Biochemist: The target is the protein-export chaperone SecB from Bacillaceae, with this sequence: MAGLIFEDYIVKELFFKKNIDFNQTDSVNLSTNFQCRISIQEVYATVELTCTLGELEDKASPFAIKVVLEGKFEFNDRESEDVSFESYLLNNAIAILFPYLRMLISDLLSRSNEFPTLNLPVINVAKMLQENNSIKISYD

The starting minibinder is: MSPEEKRRIVEELLREAQEFMARFEGDEEGPLFIEGYAQGGINILRLLLDEPDIPYMSDEEIDAAYRAIEAFERLRERVRRRLQ

The two are predicted to dock like this:
Amino acid sequence: MAGLIFEDYIVKELFFKKNIDFNQTDSVNLSTNFQCRISIQEVYATVELTCTLGELEDKASPFAIKVVLEGKFEFNDRESEDVSFESYLLNNAIAILFPYLRMLISDLLSRSNEFPTLNLPVINVAKMLQENNSIKISYD
Amino acid sequence: MSPEEKRRIVEELLREAQEFMARFEGDEEGPLFIEGYAQGGINILRLLLDEPDIPYMSDEEIDAAYRAIEAFERLRERVRRRLQ
């Protein structure tokens, strides 16, 4: 049973840059921001999930990371159990992409060979995005 | 990806599968989110098992990855039954 079909994903951006102005080791600050764009065309949709970690303008931030990934999804109305396409996209699709996002960030940071490994906390990122009004939906 | 990072990801995903099962049983997390996270977790674990590299995963790491997959599959099955 699958009201939402995950077809494929692409990585649009993998960015890491060391902050040359970082000079505090006991006061590290790594701000985290999530954003999501959903584009719907009939029974097809793309969900673009963006995470930024750290800021180069913040001297307490040792680096900046940005990951943008986009999943492609199809609505299967026959198997939807009266759940709307939008509800699947807002909750299920974002959740499918979140483990990928976590892996990409972890891999990117480990390849720096300088900074300790960082895992994003286990959170309902879909709920957080909705509460923060950080999801933009567009149609066709 | 280093063997140490692969092991860490597998351990984290196994712990998450167990935590989301508890949240599901306690009605503390929506079923659509849990079902999606379980699918994503399974996908990642299968990618890690398919990656040909040197060094490769030990028998213990492979077993842990399969245990994590099984935990997510059970979680997804339970959630899908509620959605039906």

Structural biologist: None of these binders has been made or tested, so the structures and the effects on binding are all predictions.

Biochemist: What does Leu32→Phe do in the binder's second helix?

Structural biologist: Computed binding goes down. Leu32 rests against the target's Ser87, Tyr88 and Asn91, and its backbone hydrogen-bonds to Asn92. Phenylalanine touches only Asn92, and binder Glu29 also loses its hold on target Asn124. The ring is probably too bulky to settle where leucine does, so leucine stays.

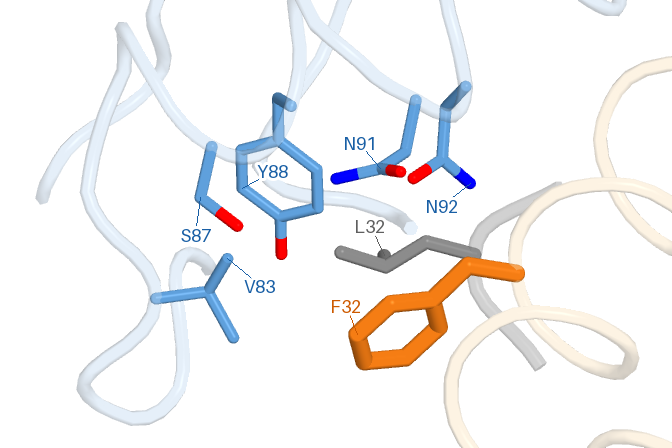
Leu32→Phe near target Ser87, Tyr88, Asn91 and Asn92, with the old side chain gray, the new one orange and target residues blue. These views use one predicted model apiece and draw its polar contacts as dashes; some don't hold up in repeat predictions, and the text doesn't count them.

Biochemist: And Phe33→Tyr, next door?

Structural biologist: That raises computed binding. The ring keeps its contacts with target Ala95, Asn124, Val125 and Ala126, and tyrosine adds hydrogen bonds to the backbone of Ile123 and Val125. Its hydroxyl seems to anchor a ring that already fits, outweighing a lost contact between binder Glu16 and target Val122. This design becomes the parent sequence.

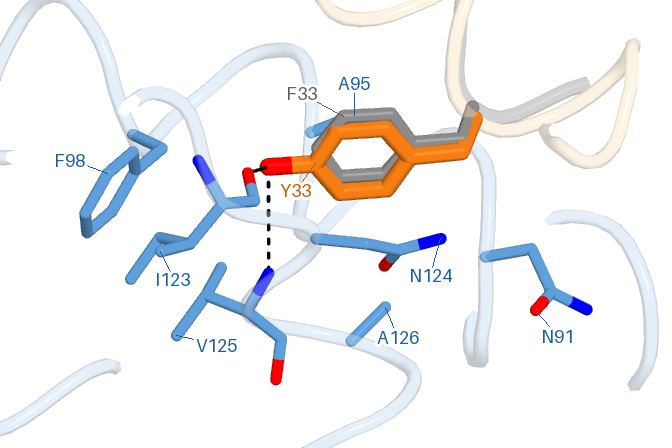
Phe33→Tyr with target Ala95 and the stretch from Ile123 to Ala126.

Biochemist: How about Tyr37→Phe, a turn further along?

Structural biologist: Computed binding falls, and Tyr37 is retained. Tyrosine lies against target Phe98 and Pro99, whereas phenylalanine keeps only Pro99, although binder Phe20 picks up target Ile123. The hydroxyl may help position the ring. It reaches target Arg102 in the starting design but not in the parent sequence, so I can't simply blame a broken hydrogen bond.

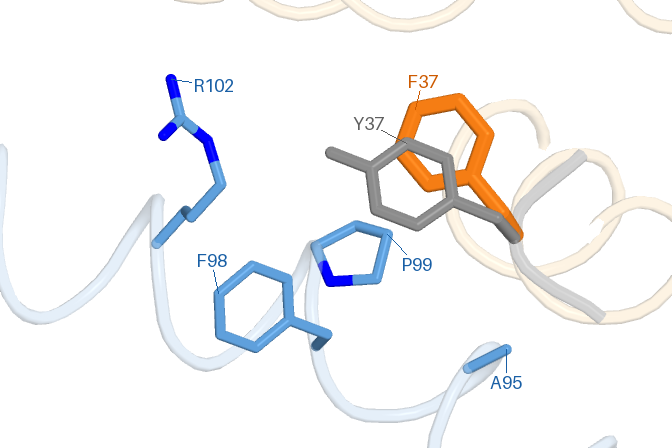
Tyr37→Phe beside target Phe98, Pro99 and Arg102.

Biochemist: What happens with Met1→Leu at the binder's N-terminus?

Structural biologist: It lowers computed binding, so methionine remains. Either side chain contacts Met103 and Asp107 on a target helix, which leaves the drop unexplained by the contacts.

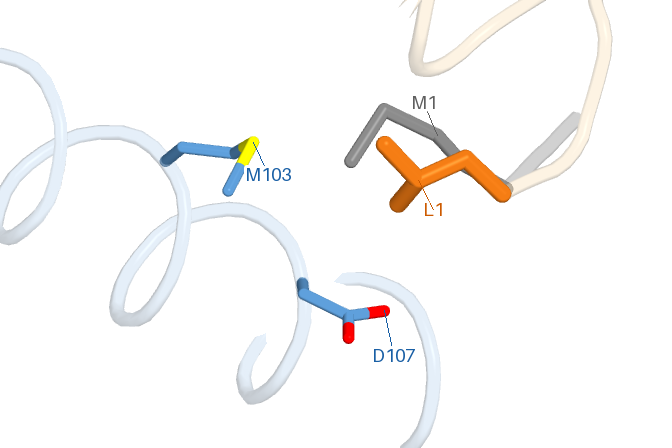
Binder Met1→Leu next to target Met103 and Asp107.

Biochemist: In the first helix, what comes of Glu19→Asp?

Structural biologist: Computed binding is about level. Glu19 touches target Val122, while the shorter aspartate has no lasting partner. Binder Arg23 also stops leaning on Val122, but binder Glu16 moves against it, and binder Tyr37 hydrogen-bonds to target Arg102. These shifts may cancel out. The parent sequence keeps Glu19.

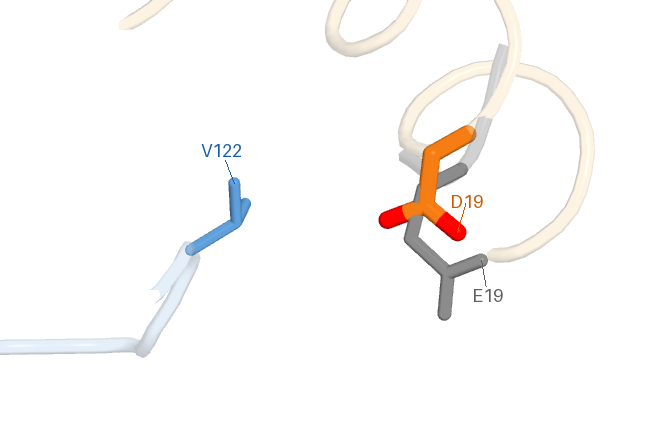
Glu19→Asp alongside target Val122.

Biochemist: What about Leu47→Ser, in the second helix?

Structural biologist: There is little change in computed binding, and the substitution isn't adopted. Leu47 only grazes target Tyr100, and serine makes no consistent contact. Binder Asn43 loses its packing against Tyr100, while binder Ile9 gains target Met103. Position 47 looks too peripheral for its hydrophobic bulk to contribute much.

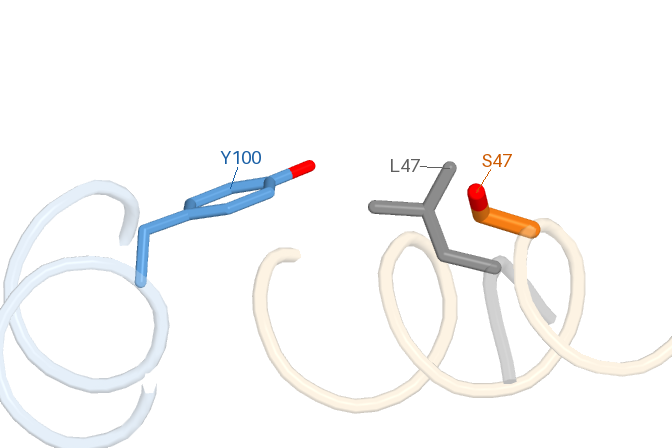
Leu47→Ser near target Tyr100.

Biochemist: How does Glu35→Tyr fare on that same helix?

Structural biologist: Computed binding drops. Glu35 hydrogen-bonds to target Asn92, and tyrosine trades that bond for a contact with the target's own Met1. A carboxylate is a good acceptor for an asparagine amide, and a ring against the end of the chain is apparently poor compensation. Glu35 stays.

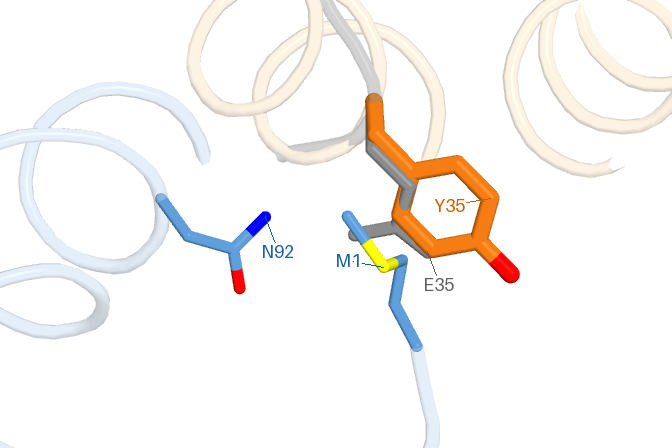
Glu35→Tyr with the target's Met1 and Asn92.

Biochemist: And Glu29→Gln, in the loop before that helix?

Structural biologist: Computed binding goes down sharply, so glutamate is kept. Glutamine still touches target Asn124 but lacks the hydrogen bond Glu29 makes to it. Binder Glu19 and Arg23 also stop resting on target Val122. Since the side chains are similar in size, I suspect that the charged, stronger acceptor helps hold this region against the target loop.

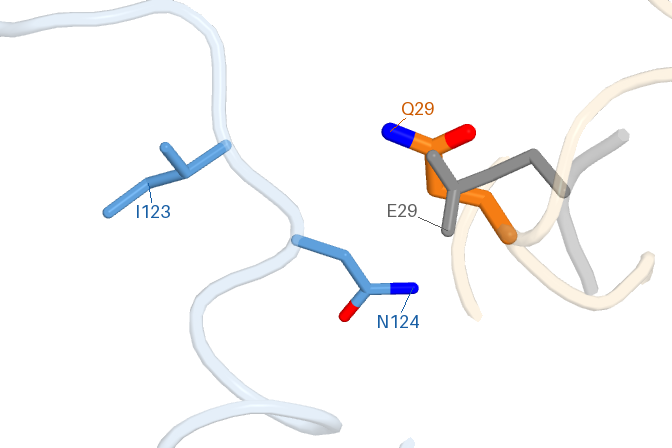
Glu29→Gln beside target Ile123 and Asn124.

Biochemist: What is the effect of Arg23→Asp in the first helix?

Structural biologist: It brings computed binding down. Arg23 lies along target Val122 and hydrogen-bonds to its backbone. Aspartate does neither, plausibly because it is short and cannot donate to a carbonyl. Binder Glu16 replaces Glu19 against Val122, and binder Tyr37 bonds to target Arg102, but that doesn't appear to cover the loss. Arginine remains.

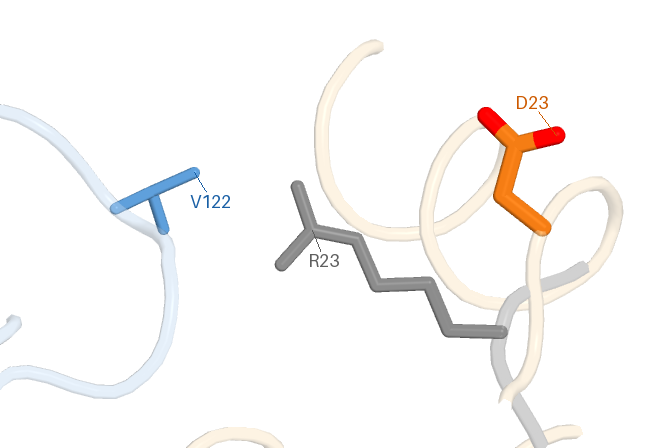
Arg23→Asp next to target Val122.

Biochemist: A turn earlier, what does Phe20→Val give?

Structural biologist: A large fall in computed binding. Phe20 presses against target Val122, which the smaller valine scarcely reaches, and binder Tyr33 loses its packing with target Val125. The ring probably both covers a hydrophobic spot and supports the neighbouring interface. The parent sequence keeps it.

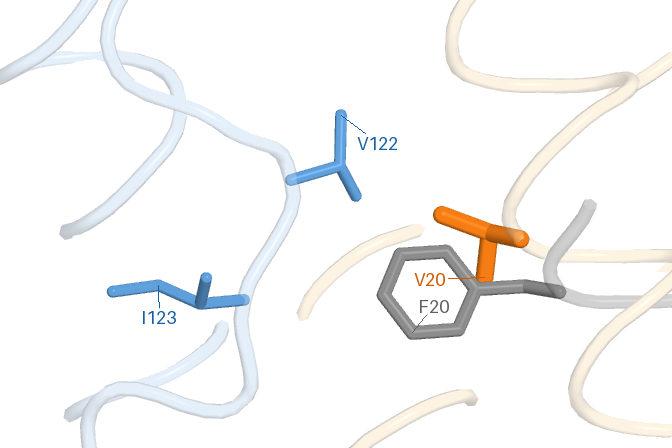
Phe20→Val with target Val122 and Ile123.

Biochemist: Back in the second helix, how does Leu32→Gln compare?

Structural biologist: Computed binding holds roughly steady. In the parent sequence, Leu32 contacts target Tyr88 and Asn91. Glutamine sits against Asn91 and Asn92, keeps the backbone bond to Asn92, and adds side-chain hydrogen bonds to Ser87 and Asn92. Binder Glu16 and Gln39 also gain target Val122 and Met1, respectively. This fairly polar patch seems to accept aliphatic packing or hydrogen bonding more readily than a phenyl ring. With no clear gain, Leu32 stays.

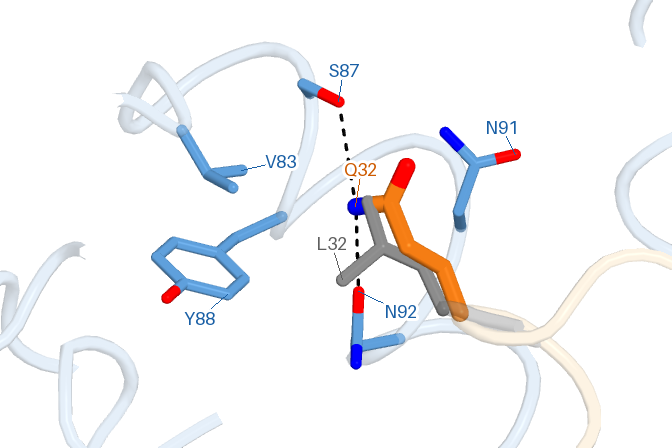
Leu32→Gln among target Ser87, Tyr88, Asn91 and Asn92.

Biochemist: What about Ile44→Leu, further along that helix?

Structural biologist: It leaves computed binding about where it was. Both isomers contact target Pro99, Tyr100 and Met103, so this hydrophobic patch appears to tolerate either shape. Binder Ile9 gains target Met103, while binder Asn43 loses its hydrogen bond to target Tyr100. The parent sequence is unchanged.

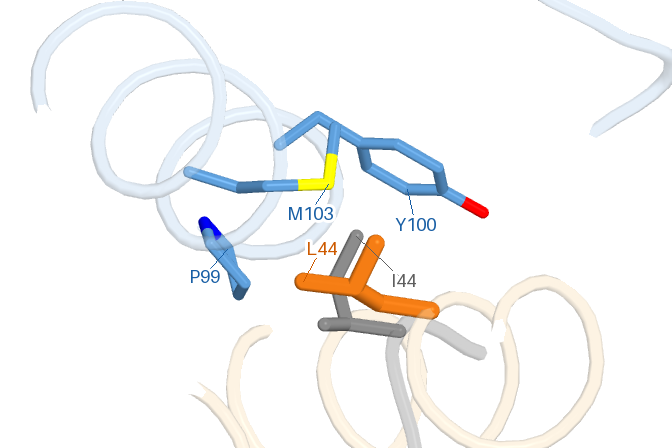
Ile44→Leu against target Pro99, Tyr100 and Met103.

Biochemist: And Gly40→Asp, one turn back?

Structural biologist: Computed binding plunges, and glycine is retained. Gly40 lightly brushes target Ile96, Pro99 and Tyr100. With aspartate, the binder can't be placed reliably on the target, so there are no new contacts to interpret. Most likely glycine lets the helices approach closely, and aspartate would force both bulk and charge into a tight, nonpolar space.

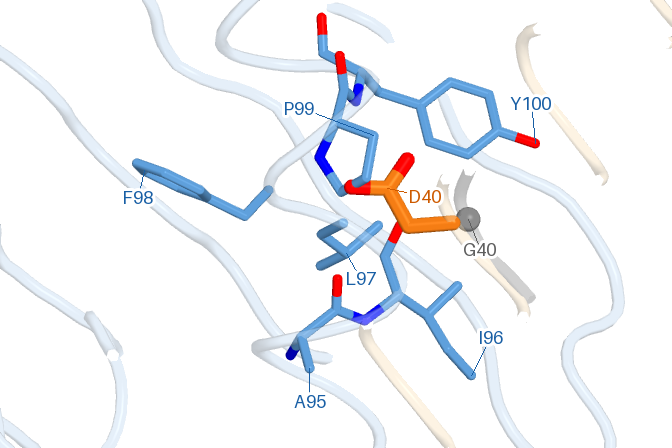
Gly40→Asp, overlaid on the parent sequence's pose, with target Ile96, Pro99 and Tyr100.

Biochemist: What does Arg23→Ile do in the first helix?

Structural biologist: It sends computed binding steeply down. Isoleucine loses both arginine's packing against target Val122 and the hydrogen bond to its backbone, and binder Glu29 comes away from target Asn124. Hydrophobicity alone doesn't seem to suffice. As with aspartate, I infer that the position needs reach and a hydrogen-bond donor. Arg23 stays.

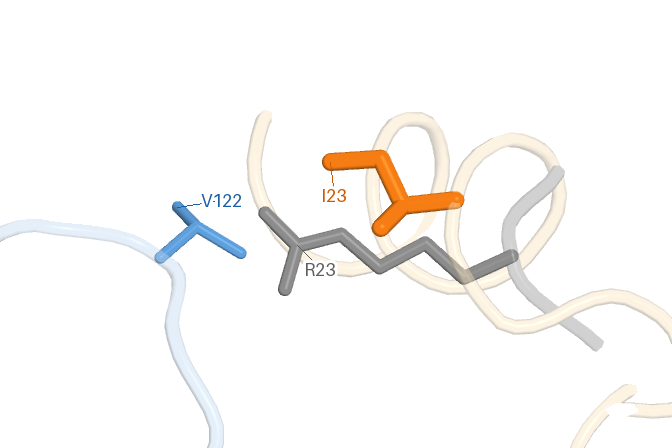
Arg23→Ile near target Val122.

Biochemist: How does Ile44→Val turn out in the second helix?

Structural biologist: Computed binding goes up, and this design becomes the parent sequence, with Tyr33 carried along. Valine touches the same target residues as isoleucine, Pro99, Tyr100 and Met103, while binder Ile9 gains a contact with target Ser106. Given that leucine makes little difference, a smaller side chain may let the helices seat better, though the contacts at position 44 don't show why.

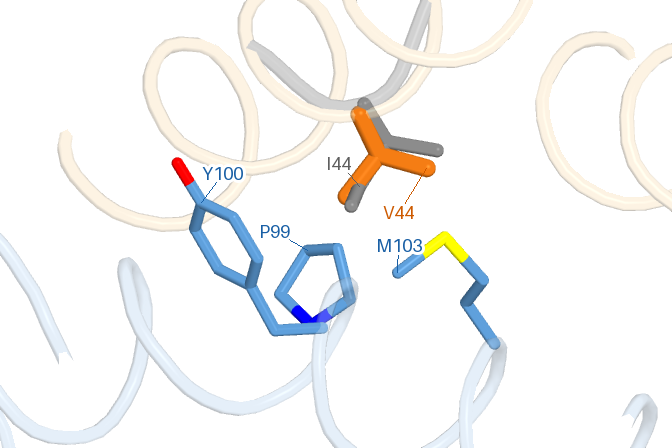
Ile44→Val beside target Pro99, Tyr100 and Met103.

Biochemist: And Glu12→Gln, in the first helix?

Structural biologist: Computed binding hardly moves. Glu12 forms a salt bridge with target Arg102, whereas glutamine rests against Arg102 and Asn119. The new packing may offset the lost charge pairing, and binder Glu16 offers Arg102 another acidic partner. Glu12 is kept.

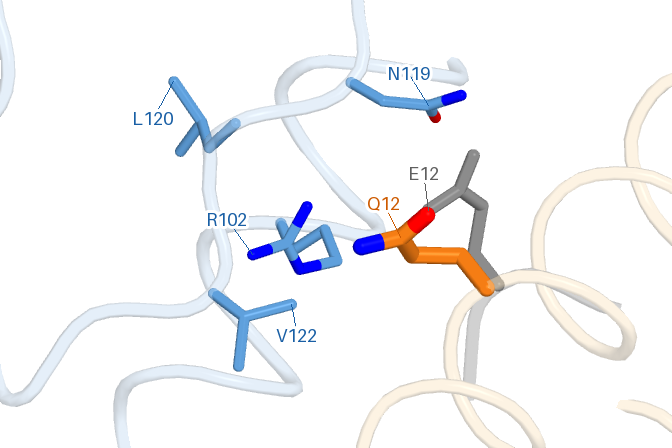
Glu12→Gln with target Arg102 and Asn119.

Biochemist: Which design comes out best overall?

Structural biologist: The one carrying Phe33→Tyr and Ile44→Val, whose computed binding is above that of the start and whose interface is predicted with confidence. Its sequence is: MSPEEKRRIVEELLREAQEFMARFEGDEEGPLYIEGYAQGGINVLRLLLDEPDIPYMSDEEIDAAYRAIEAFERLRERVRRRLQ

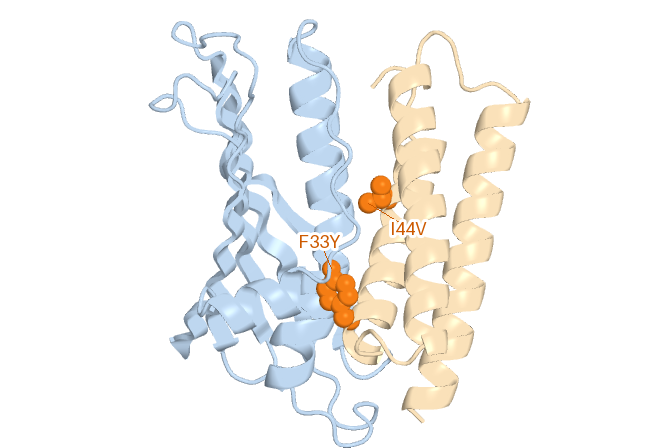
The whole final complex, with the target pale blue, the binder pale orange, and binder Tyr33 and Val44 as orange spheres.

Biochemist: So what does this target want from a binder?

Structural biologist: The predictions favor a precise grip on the target's stretch from Val122 to Ala126. On the binder, that means a tyrosine at 33 that packs and bonds to the backbone, a large hydrophobic ring at 20, a long donor such as arginine at 23, and a carboxylate at 29 facing target Asn124.

Against the target's helical surface around Pro99, they favor tyrosine at binder position 37, glycine at 40 and a compact valine at 44. Glutamate at 35 suits target Asn92, and methionine is preferred to leucine at the binder's N-terminus. There is more latitude at binder positions 12, 19 and 47, at least for the substitutions seen here, and 32 takes leucine or glutamine.

For predicted binding, the changes most to avoid are aspartate at 40, a small side chain at 20, a neutral amide at 29 and isoleucine at 23. Aspartate at 23, an aromatic ring at 32 or 35, and removal of the hydroxyl at 37 are also disfavored.